Student: How does a binder grip a site where greasy side chains lie among charged ones, across a helix and a neighbouring strand? That is the problem posed by this Amphi-Trp domain-containing protein from Haloplanus.

The target sequence is: MPESPTPDDDRTTISDEDFAEEYHVSAAEAGKFLTAVGERLQAGDDVTLSGDDWELDFAYREPVELEVEHVGGADPELEIELELSAAGDSDSTPNIG

The starting nanobody is: QVQLQESGGGLVQPGGSLRLSCAASGFTMSKYAMSWVRQAPGEGREWVSGISATGAVTDYADSVKGRFTIARDNVKNTLYLLMDSLKSDDTAVYYCAKADAIRILWYSLDNLSWGQGTQVTVSS

Predicted starting complex, target first:
Amino acid sequence: MPESPTPDDDRTTISDEDFAEEYHVSAAEAGKFLTAVGERLQAGDDVTLSGDDWELDFAYREPVELEVEHVGGADPELEIELELSAAGDSDSTPNIG
Amino acid sequence: QVQLQESGGGLVQPGGSLRLSCAASGFTMSKYAMSWVRQAPGEGREWVSGISATGAVTDYADSVKGRFTIARDNVKNTLYLLMDSLKSDDTAVYYCAKADAIRILWYSLDNLSWGQGTQVTVSS
Repeated sequence: MPESPTPDDDRTTISDEDFAEEYHVSAAEAGKFLTAVGERLQAGDDVTLSGDDWELDFAYREPVELEVEHVGGADPELEIELELSAAGDSDSTPNIG
Repeated sequence: QVQLQESGGGLVQPGGSLRLSCAASGFTMSKYAMSWVRQAPGEGREWVSGISATGAVTDYADSVKGRFTIARDNVKNTLYLLMDSLKSDDTAVYYCAKADAIRILWYSLDNLSWGQGTQVTVSS
């Protein structure tokens, strides 16, 4: 039997709520995702992300934060973190405004 | 409006080759990842291949890896699938698809805009 209805009727659009999702993927899968994100950042466009049952569209402002952290020792780790801050309403001043 | 028009399908013998094309209009193709998806008779849709917006990264389903090649021409807004060493299992309608969002996993069928499809039939 063909499927009916379509899966996209069940999607959740993330907008104002806290959201976190963790994926365990191969390095190649992570690389493909990061490449797609990088291409949107280089174009200066909003970032629209989606998983199985969720979608998140995010408009961000400059500058973005990029952090590289290396923890040495017996079991060293490298962490790469990108943080995008919301574009905000009409370039509102910070909280002191 | 997003429009995707596939062409190049047809009847071919096992071991043969075909080149599928997809003409894109109504959007700037170079901003989006693109995919090929197929549907064999009586089956669900199966992701076949994907390519990043610039073409820097490509990926393939295991069933076609080494035999199929995805390519894009962002000047002509055209996506291609070069199919070699075709088998009867490759018989399907092949769809061009635009990624409407950056999907966590490329083989997901979520958040795609679809073309009309072109029939590929592999038989003696």

Tutor: It has to cover nonpolar surface while giving partners to any polar groups it cuts off from water. Every structure and binding effect we discuss is computed, not measured. Residues are numbered sequentially along each chain, without an antibody scheme, and each mutant is made from and compared with the incumbent, the best design so far.

Student: Does N111S make this nanobody a weaker binder?

Tutor: It is predicted to be stronger, in fact, and becomes the incumbent. Asn111, in CDR3, hydrogen-bonds to the target's Arg11, Ser50 and Glu55 and rests against Arg11. Serine keeps the bonds to Ser50 and Glu55. Fewer contacts don't explain a gain, though a shorter polar group may fit more easily.

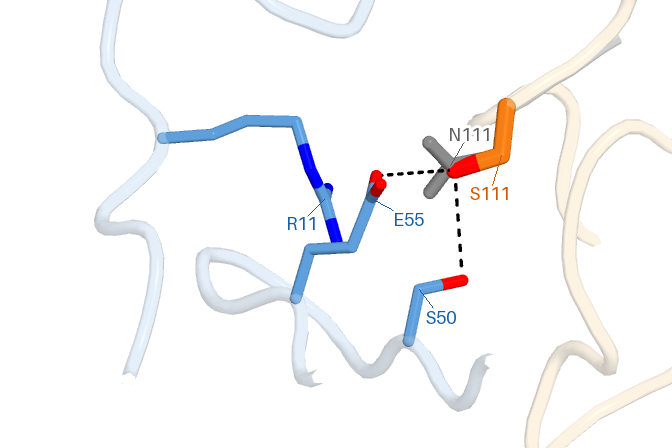
N111S beside target Arg11, Ser50 and Glu55, with the old side chain gray, the new one orange and target residues blue. Dashes in these pictures mark polar contacts in a single prediction; a bond that most other predictions lack is treated as absent in the text.

Student: Does K31S make it stickier?

Tutor: No, less sticky by prediction. Lys31 in CDR1 forms a salt bridge with target Asp45 and a backbone hydrogen bond with Arg40. The mutant cannot be placed reliably, so blaming the lost charge is an inference.

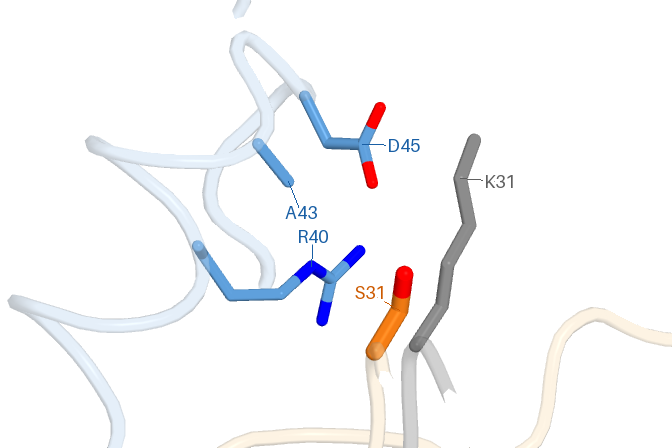
K31S with target Arg40, Ala43 and Asp45.

Student: Is binding gained or reduced with Y32H?

Tutor: Neither; predicted binding is about the same, and the incumbent stays. Tyr32 in CDR1 only grazes target Arg40, and histidine finds no lasting partner, so there seems little to lose.

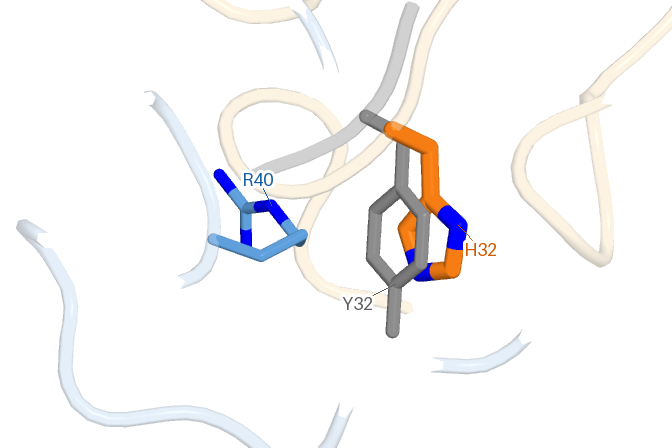
Y32H near target Arg40.

Student: Might I104N weaken binding?

Tutor: Yes, the prediction is far weaker. Ile104 in CDR3 nestles against the target's Tyr23, Phe33 and Trp54, while its backbone pairs with that of Ser50. With asparagine, no dependable binding arrangement emerges. Burying an amide among aromatic rings probably costs its bonds to water and offers little in return.

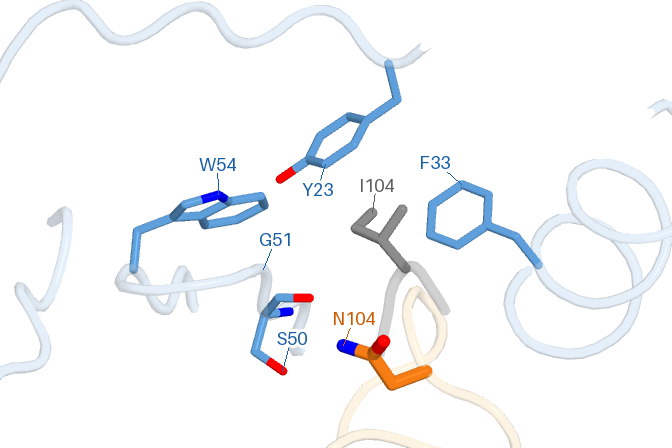
I104N laid onto the incumbent's pose, with target Tyr23, Phe33, Ser50 and Trp54.

Student: Is the Y32F mutant stickier?

Tutor: No, it is modelled as about equally sticky and isn't kept. Phenylalanine lacks tyrosine's faint touch on target Arg40, while the binder's Lys31 now leans on target Asp45. As with histidine, the result suggests that this ring contributes little to the interface.

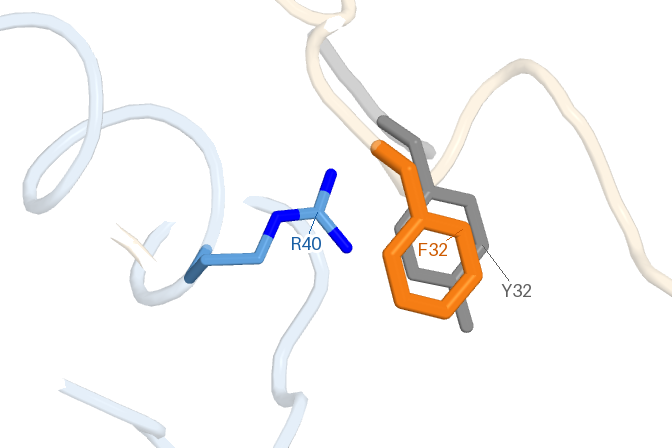
Y32F near target Arg40.

Student: Does D110I gain or lose binding?

Tutor: Neither, as computed, so aspartate stays. In the incumbent, Asp110 of CDR3 lies against target Arg11 and forms a salt bridge with it. Isoleucine instead touches target Gly51 and Asp52, apparently an even trade.

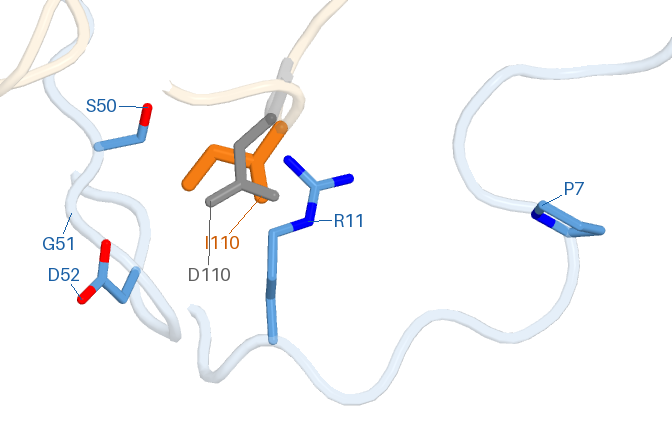
D110I with target Arg11, Gly51 and Asp52.

Student: I wonder whether R103E makes a weaker binder.

Tutor: Yes, weaker in the prediction. Arg103 in CDR3 only brushes target Phe33 and Ser50, and the mutant's placement is uncertain, so the contacts don't explain it. Reversing a charge may be unwelcome near such an acidic target.

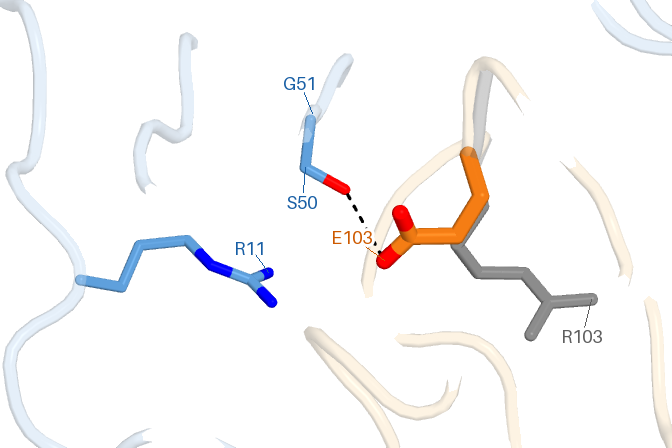
R103E with target Arg11, Ser50 and Gly51.

Student: Does D59Y make the binder stickier?

Tutor: No, it is expected to be less sticky. Asp59 in CDR2 meets Lys32 on the target's helix in a salt bridge. The tyrosine mutant has no trustworthy pose, plausibly because a bulky neutral ring cannot replace that charge pairing.

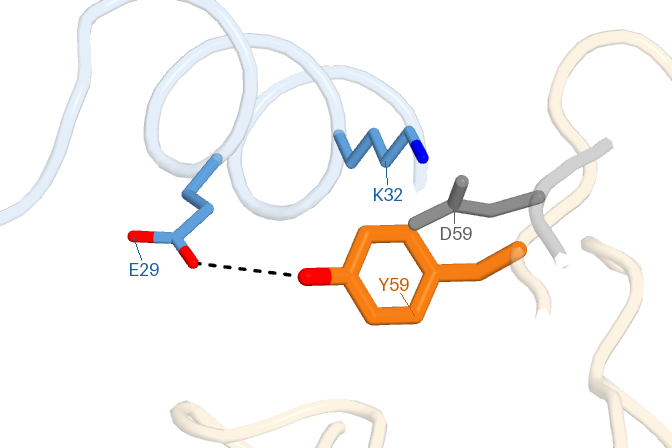
D59Y with target Glu29 and Lys32.

Student: Is binding gained or reduced with S111L?

Tutor: Reduced, by prediction. The binder's Ser111 hydrogen-bonds to target Ser50 and Glu55. Leucine's side chain can make neither bond and needs more room, which may be why the complex is no longer well defined.

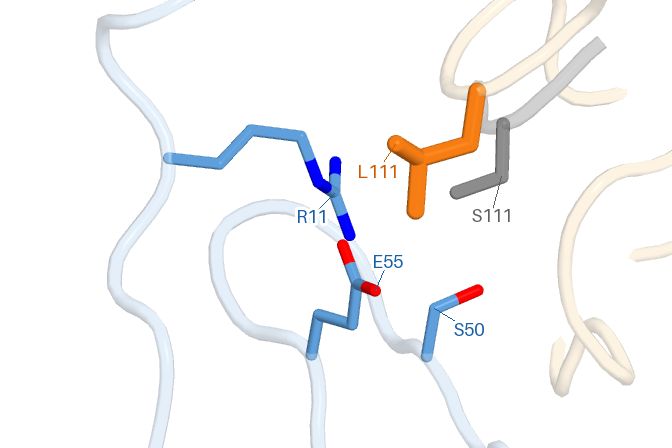
S111L with target Arg11, Ser50 and Glu55.

Student: Would S52D leave the binder weaker?

Tutor: Yes, far weaker as modelled. Ser52 in CDR2 hydrogen-bonds to Glu39 on the target's helix. The mutant finds no convincing fit, and the likely cause is that aspartate replaces a hydrogen-bond donor with a negative charge facing another negative charge.

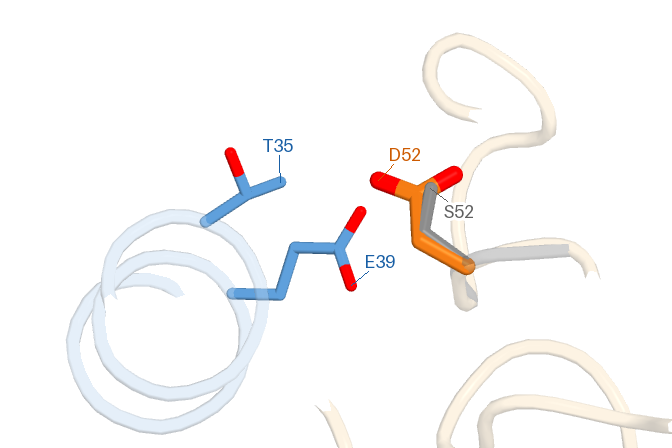
S52D laid onto the incumbent's pose, with target Thr35 and Glu39.

Student: Does T54K add stickiness?

Tutor: No, predicted stickiness falls sharply. Thr54 in CDR2 sits against target Glu39 and hydrogen-bonds to it through both backbone and side chain. Lysine might seem a natural partner for glutamate, yet the mutant has no reliable placement. A short hydroxyl group in the right spot seems to matter more than opposite charge.

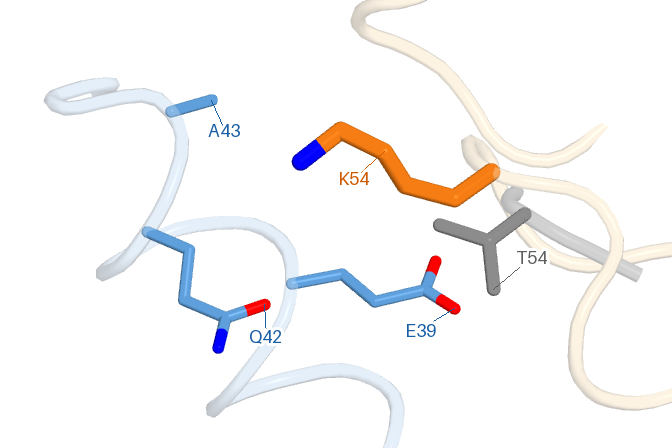
T54K with target Glu39, Gln42 and Ala43.

Student: Does S111Q raise or reduce binding?

Tutor: It reduces predicted binding. Glutamine keeps the hydrogen bond to target Glu55 but merely touches Ser50, to which serine bonds. Since serine beats asparagine, leucine and glutamine, this position appears to want something both small and polar.

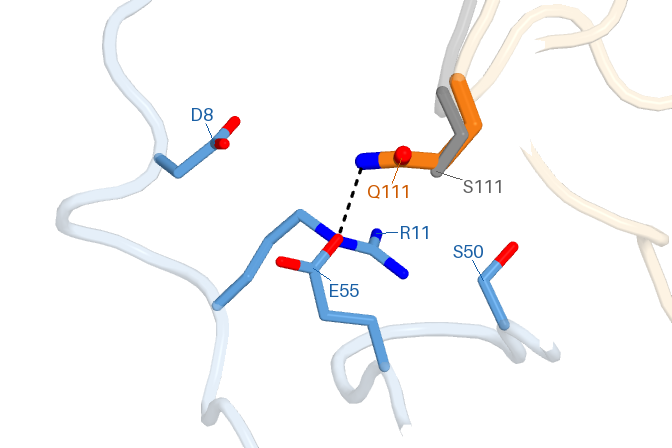
S111Q with target Arg11, Ser50 and Glu55.

Student: Is the A53R mutant a weaker binder?

Tutor: Yes, it is computed to be much weaker. Ala53 in CDR2 offers a backbone hydrogen bond to target Glu39. With arginine the docking is uncertain; its bulk may keep the loop from approaching closely enough.

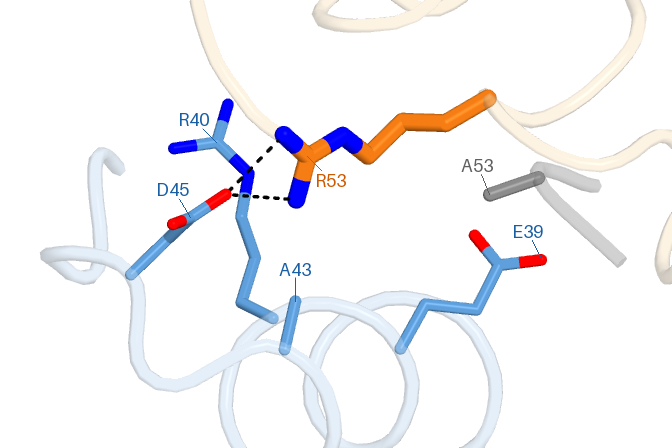
A53R with target Glu39, Arg40, Ala43 and Asp45.

Student: Does W106F make it stickier?

Tutor: Yes, far stickier by prediction, and it joins N111S in the incumbent. Trp106 in CDR3 lies against target Lys32. Phenylalanine keeps that contact and adds a backbone hydrogen bond to target Glu29, which the binder's Tyr107 now touches too. The smaller ring may let the loop settle closer to the helix. That seems to outweigh some costs: binder Asp59 stops packing against Lys32 and nears the like-charged Glu29, and binder Asp110 nears target Asp8.

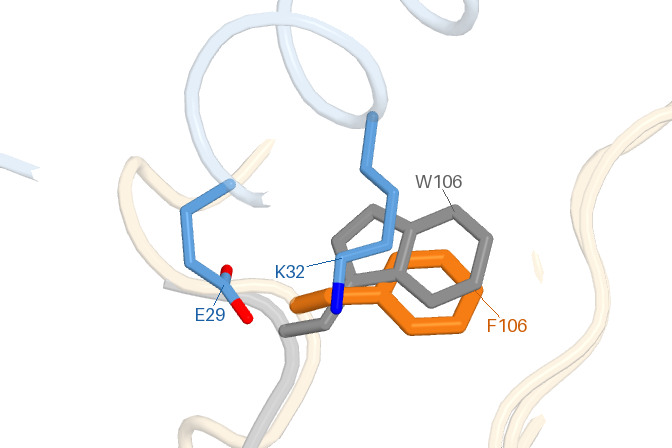
W106F with target Glu29 and Lys32.

Student: Is binding gained or reduced with Y107F?

Tutor: Greatly reduced, in the prediction. Tyr107 in CDR3 rests on target Glu29, and without its hydroxyl no clear pose emerges. That points to the hydroxyl, although it shows no hydrogen bond to the target, so the contacts don't explain so large a loss.

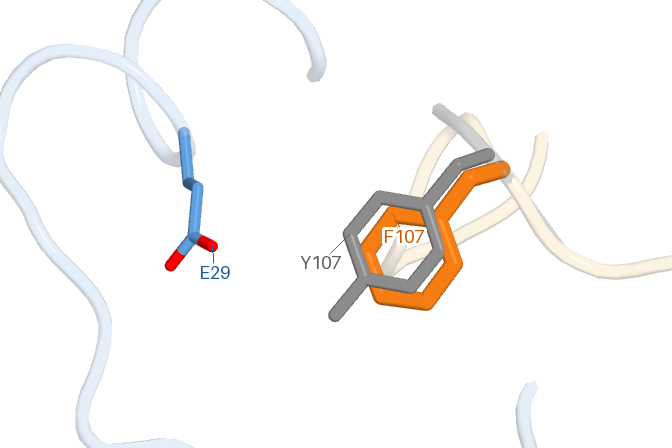
Y107F near target Glu29.

Student: Can you tell me whether R103P weakens the binder?

Tutor: Yes, it is predicted to be weaker. Proline skims target Phe33 and Ser50 just as arginine does, but other contacts shift. The binder loses the Phe106 backbone bond and Tyr107 contact with target Glu29, and its Ser111 bonds to target Glu55 in place of Ser50. Binder Asp59 and Ala101 gain contacts with target Lys32 and Glu55, respectively. Proline's rigid backbone may be reshaping the loop.

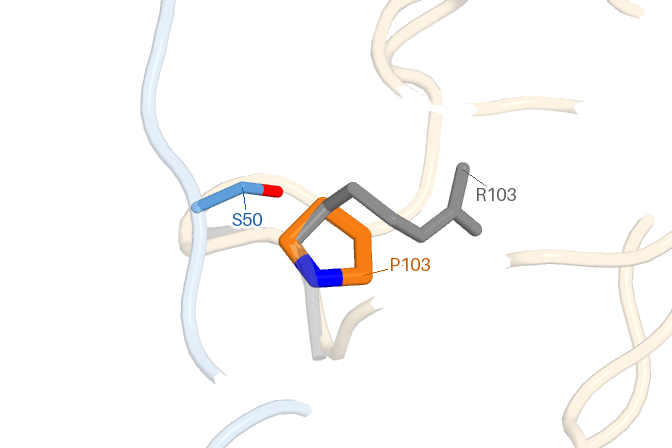
R103P near target Ser50.

Student: Does T58I make the binder stickier?

Tutor: Yes, stickier as modelled, so the incumbent takes on this change. Neither threonine nor isoleucine at this CDR2 position holds a steady contact with the target. Elsewhere, binder Asp110 loses its unfavorable closeness to target Asp8 but also its salbridge to Arg11, and binder Lys31 loses its bridge to target Asp45. The contacts leave this gain unexplained.

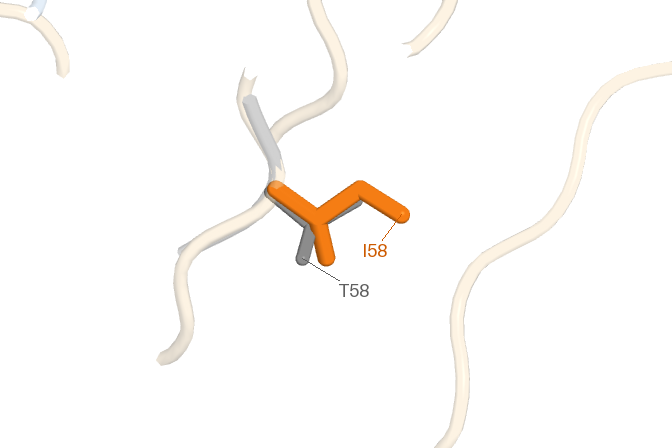
T58I, with no target residue close enough to be drawn.

Student: Is binding gained or lost with T54Y?

Tutor: Much of the predicted binding is lost. Tyrosine keeps the backbone bond and packing with target Glu39 but gives up threonine's side-chain bond, reaching instead to target Ala43 and Asp45. Binder Ala56 gains contacts with Glu39 and binder Lys31 with target Arg40, while Ala101 and Leu105 in CDR3 leave target Leu49 and Glu29. As with lysine, a long side chain seems unable to stand in for threonine's close hydroxyl.

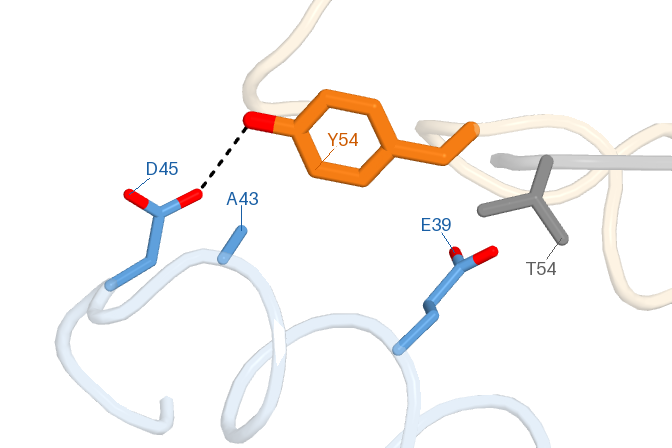
T54Y with target Glu39, Ala43 and Asp45.

Student: Does K31S make the present incumbent weaker?

Tutor: Yes, far weaker by prediction. Here the binder's Lys31 has only glancing contact with target Arg40 and Asp45, yet serine again leaves the pose unresolved. The salt bridge therefore can't be the whole explanation; longer-range attraction to the acidic target may contribute.

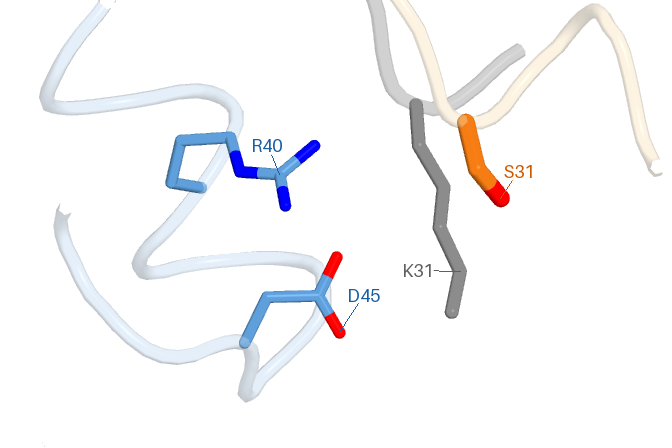
K31S with target Arg40 and Asp45.

Student: Which design comes out best overall?

Tutor: N111S+W106F+T58I, which is predicted to bind far better than the start, with moderate confidence in its modelled interface.

Its sequence is: QVQLQESGGGLVQPGGSLRLSCAASGFTMSKYAMSWVRQAPGEGREWVSGISATGAVIDYADSVKGRFTIARDNVKNTLYLLMDSLKSDDTAVYYCAKADAIRILFYSLDSLSWGQGTQVTVSS

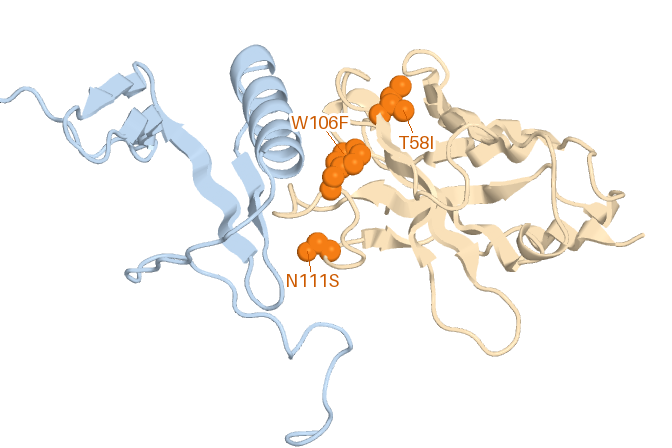
The whole final complex, with the target pale blue, the binder pale orange and the side chains changed by N111S+W106F+T58I as orange spheres.

Student: So what does this target want from a binder?

Tutor: The predictions favor a CDR3 that pairs its backbone with the target strand at Thr48 and Ser50 and supplies hydrophobic side chains. Its Ile102, which is not varied here, covers target Phe33, Ala36, Val37 and Leu49, and its Ile104 meets target Tyr23, Phe33 and Trp54. Further along the loop, they favor Phe106 and Tyr107 by target Glu29 and Lys32, and a small, polar Ser111 by target Ser50.

In CDR2, they favor compact Ser52, Ala53 and Thr54 donating hydrogen bonds to target Glu39, an acidic Asp59 opposite target Lys32, and isoleucine at 58. On the binder, they argue against an acid at 52, bulk at 53, 54 or 111, and a polar amide at 104. Its positions 32 and 110 tolerate the changes tried, but Lys31 and Arg103 are best kept, even though they hardly touch the target.